# Fitting a nanobody to a CDI immunity protein

The target is a CDI immunity protein domain-containing protein from Planococcaceae, possibly just one domain of it.

Target sequence: MNLAEKLQIPQELTPMYDYFSFIMKGPILFLGAMRSFSQNEGYSVDYHNCEFSNEMHPLEEDYFEDGIRFSIDISHAYESEVIVSLDTFYKYLSRACTFYLEIHPDDSEEIKKLLEKIRLNLNINETN

Starting nanobody sequence: QVQLVESGGGLVQAGGSLRLSCAVSGRTLSDFNMGWFRQAPGKEREFVAGISAVWGSTYVADSAKGRFTISRDNAKNSVYLQMDSLKPEDTALYYCAATDDPLFYALFLPEKYEYWGQGTQVTVSS

Co-folded model of the target and the binder:
Amino acid sequence: MNLAEKLQIPQELTPMYDYFSFIMKGPILFLGAMRSFSQNEGYSVDYHNCEFSNEMHPLEEDYFEDGIRFSIDISHAYESEVIVSLDTFYKYLSRACTFYLEIHPDDSEEIKKLLEKIRLNLNINETN
Amino acid sequence: QVQLVESGGGLVQAGGSLRLSCAVSGRTLSDFNMGWFRQAPGKEREFVAGISAVWGSTYVADSAKGRFTISRDNAKNSVYLQMDSLKPEDTALYYCAATDDPLFYALFLPEKYEYWGQGTQVTVSS
């Protein structure tokens, strides 16, 4: 089953697609990211950076006020970044969790608890 | 078993054009991110151009932008590199490579590619 077909992340959000693709490699990465997200913290690994706006100091060169930044920086080869809204982040994280649980159904209770904590912490109202 | 076979290399005068082809067998081309790499004598292998599986988007290295175009033909299970306005510094052994790693950035990293062709020589005389 193709991850891209399940997530349907648009091309302009490529850094977020690559982020979710990378952490999908196994439970250590995926659950590690989920636990950080549940604390309103990004989880950066390998070339993949994820930063919540609340982690930024206003005087930083790359400060951003709202949302979550996904970036990839491969020195001298490729750089890309995107800042997504909290609603966009949660939408695609939820799809990633659904796909993850198709592969790792034994993690269902933990994933569901973490995703609900993330929703509440980010003040996201689910749409039906 | 997956095999990549390059063709189309040769000797060409500066300012000329060549079209490289990479025929893929053993698996469907649409499964792969595809890249062209090159290696000149005494230099490291470098990314030239790539085409992604997921969106079909293309990327060309800065040294070749505006001169090289990558494309694919899923019906022929082949990838092409059209090289125009060739310069002597384009002289190198050109490799086609494939990876089924779902990561988009894997396009740019030779170590991410599992399958490689034998290479085709491109020589641009001044």
């Amino acid at each position: 089953m193709n991850l891209a077909e399940k997530l349907q992340i648009p091309q302009e959000l490529t850094p977020m697609y690559d982020y979710f693709s990378f952490i999908m490699k196994g439970p250590i990465l995926f659950l590690g990211a989920m636990r950080s997200f549940s604390q309103n913290e990004g989880y950066s690994v390998d070339y993949h950076n994820c930063e919540f706006s609340n982690e930024m100091h206003p005087l930083e060169e790359d400060y951003f006020e709202d949302g979550i930044r996904f970036s990839i920086d491969i020195s001298h080869a490729y750089e890309s970044e995107v800042i997504v809204s909290l609603d966009t982040f949660y939408k695609y994280l939820s799809r990633a969790c659904t796909f993850y649980l198709e592969i790792h159904p034994d993690d269902s209770e933990e994933i569901k608890k973490l995703l609900e904590k993330i929703r509440l912490n980010l003040n996201i109202n689910e749409t039906n | 078993q997956v095999q990549l076979v390059e063709s189309g290399g040769g000797l060409v005068q500066a300012g000329g054009s060549l079209r490289l082809s990479c025929a893929v067998s053993g698996r469907t081309l649409s499964d792969f991110n595809m890249g062209w790499f090159r290696q000149a004598p005494g230099k490291e292998r470098e990314f030239v151009a790539g085409i992604s599986a997921v969106w079909g988007s293309t990327y060309v290295a800065d040294s070749a932008k505006g001169r090289f175009t990558i494309s694919r033909d899923n019906a022929k299970n082949s990838v092409y590199l059209q090289m125009d306005s060739l310069k002597p510094e384009d002289t190198a052994l050109y490799y086609c490579a494939a990876t089924d790693d779902p990561l988009f950035y894997a396009l740019f990293l030779p170590e991410k590619y599992e399958y490689w062709g034998q290479g085709t020589q491109v020589t641009v005389s001044s």

Numbering is sequential along each chain, with no antibody scheme applied. The site includes the target's helical Thr14, Tyr17, Asp18, Ser21 and Phe22, strand residues His48 and Ile72, and loop residues Pro10, Gln11, Tyr47, Ile74 and Tyr78. The nanobody meets it through CDR2 and CDR3.

All structures and outcomes here are computed, and none is measured. Each mutant is made from and compared with the reference, the best design so far. Mutations are always in the nanobody.

## Pro102 to Gly and Leu103 to Met

Problem: In CDR3, the backbone of Pro102 hydrogen-bonds to target Tyr17, and Leu103 lies against target Asp18, Ser21 and Phe22. What happens when both become more flexible?

Solution: The mutant scores above the starting design and becomes the reference. Met103 keeps leucine's partners, while Gly102 only grazes Tyr17. Flexibility may help the loop settle, but neither mutation can be credited alone.

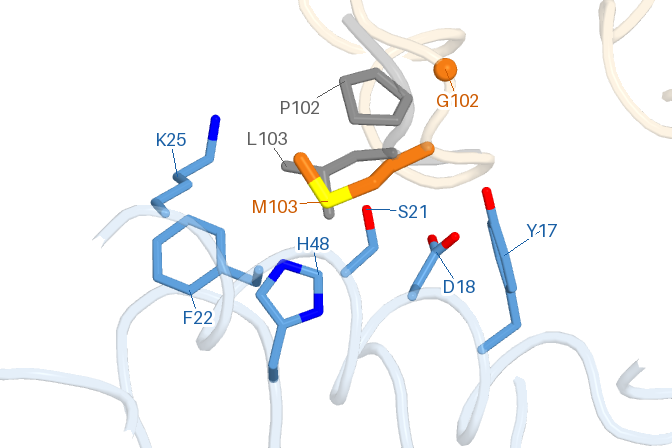
Pro102 to Gly and Leu103 to Met near target Tyr17, Asp18, Ser21 and Phe22, with old side chains gray, new ones orange and target residues blue. In every panel, a dashed line is a polar contact in that particular model; a bond that most other predictions lack is treated as absent in the text.

## Trp55 to Phe and Met103 to Leu

Problem: Trp55 in CDR2 covers target Pro10, Gln11, Thr14 and Tyr17. How does a smaller ring fare when Met103, beside target Ser21 and Phe22, also reverts to leucine?

Solution: It scores far below the reference, with no reliable docked arrangement. Leucine was accommodated in the starting design, so suspicion falls on the smaller ring, though this pair cannot prove it.

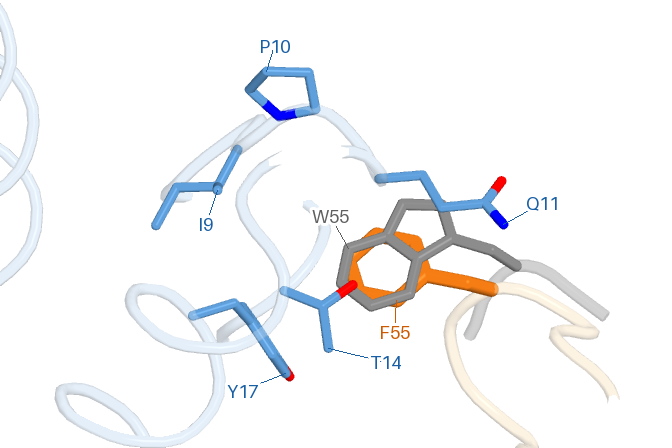
Trp55 to Phe beside target Pro10, Gln11, Thr14 and Tyr17.

## Leu29 to Phe

Problem: Leu29 in CDR1 makes no consistent contact with the target. Does a bulkier side chain matter here?

Solution: This mutant scores below the reference, and its placement is uncertain. Target contacts offer no explanation; the ring might disturb the nanobody's own loop packing.

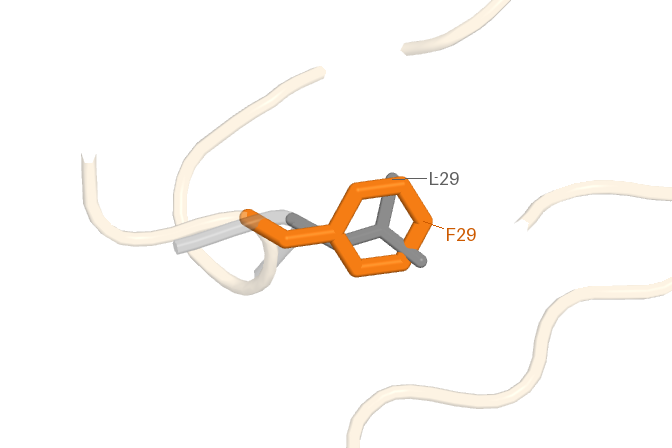
Leu29 to Phe, overlaid on the reference pose, with no target residue near enough to draw.

## Phe104 to Ile

Problem: Phe104 in CDR3 touches target Thr14 and Tyr78, and its backbone hydrogen-bonds to target Asp18. What does a branched aliphatic side chain do?

Solution: Isoleucine scores above phenylalanine and is carried forward. It keeps those contacts and adds Tyr17. Gly102 now hydrogen-bonds to Tyr17, Met103 reaches target Lys25, and Phe108 reaches target Ala77, although Ser57 loses its bond to target Gln11 and Leu109 leaves target Tyr47. The compact shape probably seats CDR3 better against the helix.

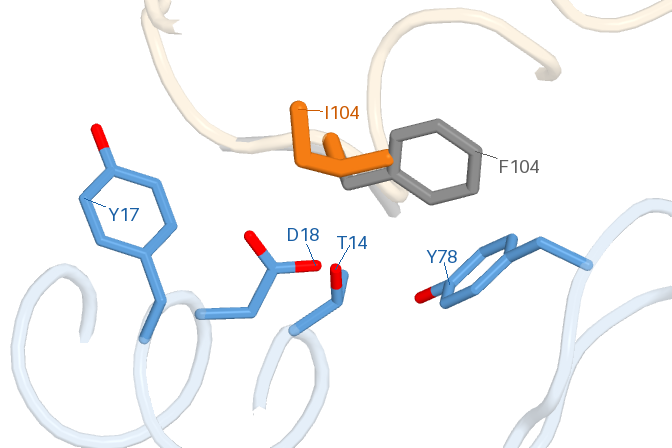
Phe104 to Ile among target Thr14, Tyr17, Asp18 and Tyr78.

## Tyr59 to His and Ile104 to Leu

Problem: Tyr59 in CDR2 rests on target Tyr78, while Ile104 touches target Thr14, Tyr17 and Tyr78. What follows from a smaller ring and shifted branching?

Solution: The pair scores far below the reference. His59 has no lasting target contact, and Leu104 misses Tyr17. Leu109 regains Tyr47, but the contacts just gained by Gly102, Met103 and Phe108 disappear. Either mutation could be responsible.

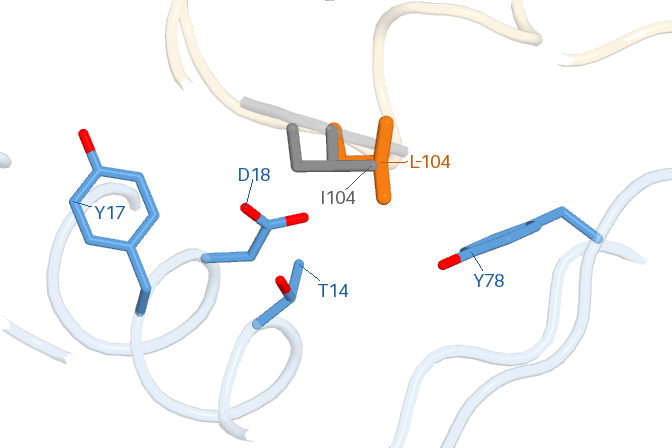
Ile104 to Leu among target Thr14, Tyr17, Asp18 and Tyr78.

## Ala53 to Val

Problem: Ala53 in CDR2 has no stable partner on the target. What is the effect of enlarging it?

Solution: The mutant scores above the reference and replaces it. Val53 also stays off the target, while Leu109 recovers target Tyr47 and Met103 loses target Lys25. Any benefit is presumably indirect, perhaps through support of CDR2.

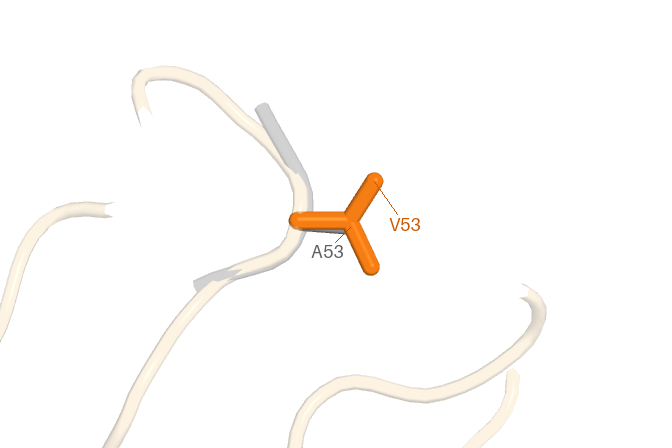
Ala53 to Val, with no target residue near enough to draw.

## Phe108 to Ile

Problem: Phe108 in CDR3 leans on target Ala77 and Tyr78. How does isoleucine compare?

Solution: It scores far below. Ile108 merely brushes target Ile74 and Ala77. Gly102 loses its bond to Tyr17, Tyr105 its packing on Asp18, and Leu109 its contact with Tyr47. The ring's reach to Tyr78 seems to steady the whole loop.

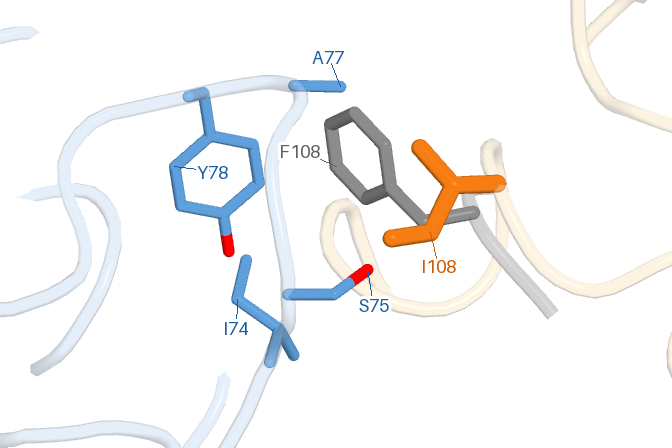
Phe108 to Ile near target Ile74, Ala77 and Tyr78.

## Tyr59 to Leu

Problem: Tyr59 meets the ring of target Tyr78. What if it becomes aliphatic?

Solution: Leucine scores far below the reference, and no convincing complex emerges. Together with the histidine mutant, this suggests that Tyr78 needs a long aromatic partner at this position.

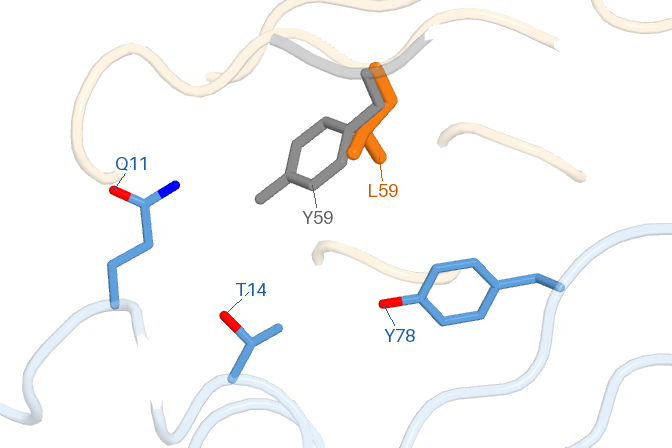
Tyr59 to Leu near target Gln11, Thr14 and Tyr78.

## Trp55 to His

Problem: Trp55 now spans target Ala4, Ile9, Pro10, Gln11, Thr14 and Tyr17, and hydrogen-bonds to the Ile9 backbone. How does histidine, also a donor, fare?

Solution: The mutant scores far below the reference and finds no dependable pose. The small, polar ring probably cannot cover this broad patch.

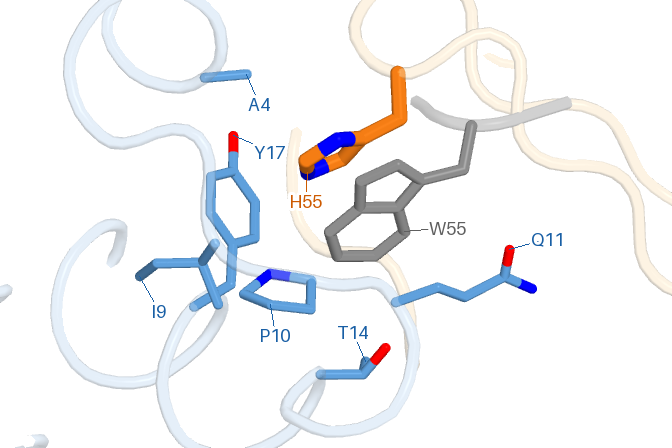
Trp55 to His beside target Ile9, Pro10, Gln11, Thr14 and Tyr17.

## Phe32 to Leu and Gly102 to Ser

Problem: Phe32 in CDR1 has no regular target contact, and Gly102 bonds to target Tyr17 through its backbone. What do these replacements bring?

Solution: Together they score above the reference, and both are kept. Leu32 remains off the target. Ser102 retains the backbone bond and adds a side-chain hydrogen bond to Tyr17. That is a plausible cause, but Leu32 may contribute too.

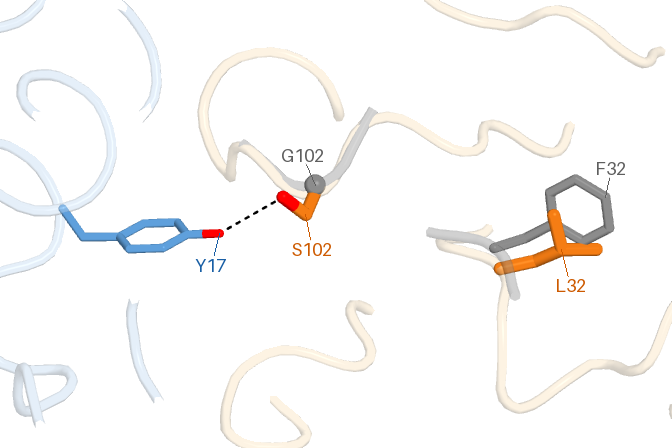
Gly102 to Ser and Phe32 to Leu, with target Tyr17.

## Tyr105 to Gln and Phe108 to Met

Problem: Tyr105 in CDR3 nestles among target Asp18, Tyr47, His48, Ile72 and Ile74, its backbone bonded to Asp18. Phe108 contacts target Ala77 and Tyr78. What happens with flexible chains replacing both rings?

Solution: The mutant scores far below the reference, without a trustworthy placement. Lost aromatic packing is the likely reason, though each mutation's share is unknown.

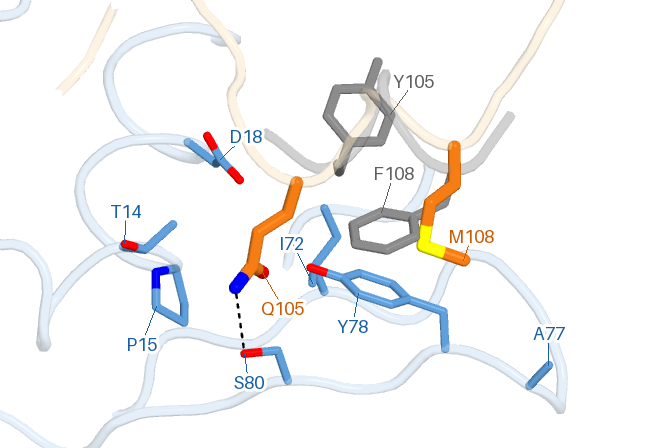
Tyr105 to Gln and Phe108 to Met near target Asp18, Ile72, Ala77 and Tyr78.

## Trp55 to Tyr

Problem: Trp55 combines broad packing with a hydrogen bond to the backbone of target Ile9. How does tyrosine compare?

Solution: It scores below tryptophan. Tyr55 keeps that bond and packs against Pro10 and Gln11, but gives up Ala4, Thr14 and Tyr17. Val54 picks up Ala4 and Met103 picks up Asp18, while Ile104 and the Ser102 backbone let go of Tyr17. The bond alone apparently cannot replace the larger ring.

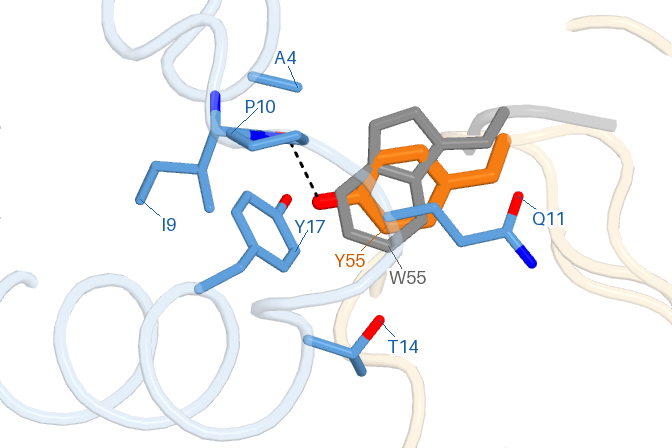
Trp55 to Tyr beside target Ile9, Pro10, Gln11, Thr14 and Tyr17.

## Trp55 to Leu

Problem: Trp55 stretches from target Ala4 and Ile9 across to Tyr17. What does a purely aliphatic side chain do there?

Solution: Leucine scores far below the reference, touching only Tyr17. Ser57, Tyr59 and Met103 gain contacts with target Gln11, Thr14 and Asp18, respectively, but Ser102 no longer bonds to Tyr17 and Tyr105 stops packing on Asp18. Hydrophobicity without tryptophan's breadth and donor seems insufficient.

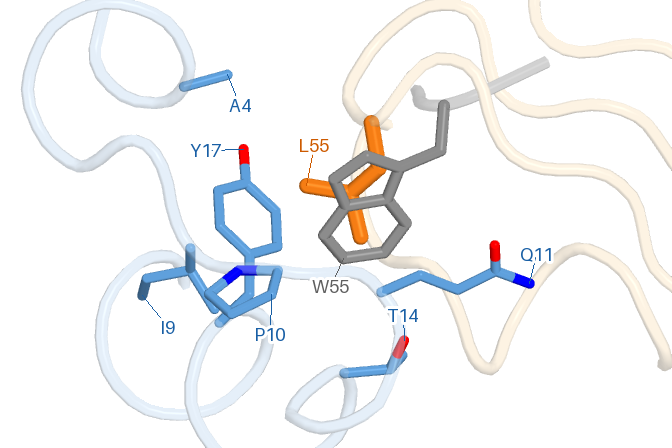
Trp55 to Leu beside target Ile9, Pro10, Gln11, Thr14 and Tyr17.

## Tyr105 to Trp

Problem: Tyr105 sits among target Asp18, Tyr47, His48, Ile72 and Ile74. What comes of a larger ring?

Solution: The mutant scores below the reference. Trp105 keeps these partners, reaches target Tyr78 and hydrogen-bonds to His48. However, Phe108 loses Ala77 and Leu109 loses Tyr47, so the extra bulk may displace its neighbours.

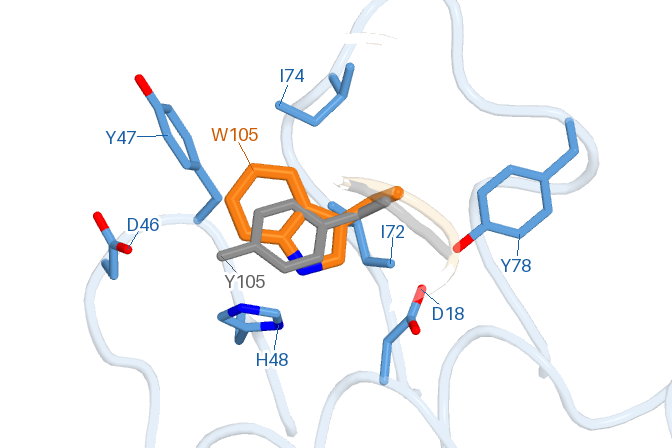
Tyr105 to Trp among target Asp18, Tyr47, His48, Ile72, Ile74 and Tyr78.

## Ser102 to Trp and Phe108 to Asp

Problem: Ser102 hydrogen-bonds to target Tyr17, and Phe108 lies on target Ala77 and Tyr78. How do bulk at the first position and charge at the second fare?

Solution: The pair scores far below the reference, and its pose is unresolved. Tryptophan may crowd Tyr17, and aspartate puts a charge against a largely nonpolar patch. Either might suffice.

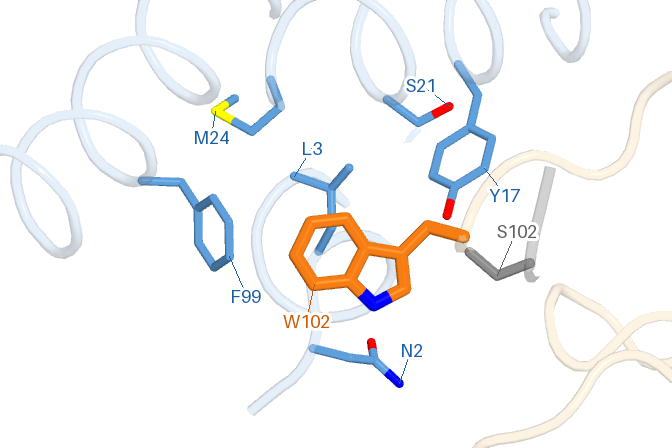
Ser102 to Trp near target Asn2, Tyr17, Ser21 and Met24.

## What the target wants

The best design arises from the Phe32 to Leu and Gly102 to Ser mutant and also carries Val53, Met103 and Ile104. It scores far above the start, with a confidently predicted interface.

Final nanobody sequence: QVQLVESGGGLVQAGGSLRLSCAVSGRTLSDLNMGWFRQAPGKEREFVAGISVVWGSTYVADSAKGRFTISRDNAKNSVYLQMDSLKPEDTALYYCAATDDSMIYALFLPEKYEYWGQGTQVTVSS

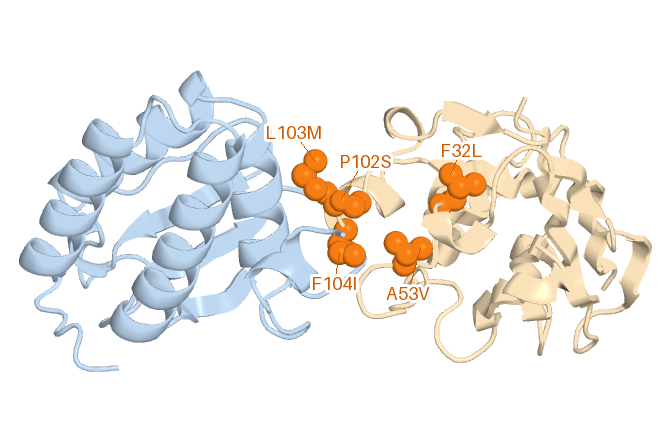
The final complex, with the target pale blue, the nanobody pale orange and side chains that differ from the start as orange spheres.

In CDR2, the predictions favor tryptophan at 55, covering the target from Ala4 to Tyr17 and bonding to the Ile9 backbone, and tyrosine at 59 against target Tyr78. Valine at 53 appears to help indirectly.

In CDR3, they favor compact isoleucine at 104 against target Thr14 and Tyr17, tyrosine at 105 among target Tyr47, His48, Ile72 and Ile74, and phenylalanine at 108 on target Ala77 and Tyr78. The backbones of 104 and 105 bond to target Asp18, and Leu109 adds nonpolar packing. A small hydrogen-bonding serine at 102 and methionine at 103 suit the helix, though neither is tested alone.

The predictions argue against smaller side chains at 55 or 59, losing the ring at 108, enlarging 105 to tryptophan, and putting phenylalanine at 29.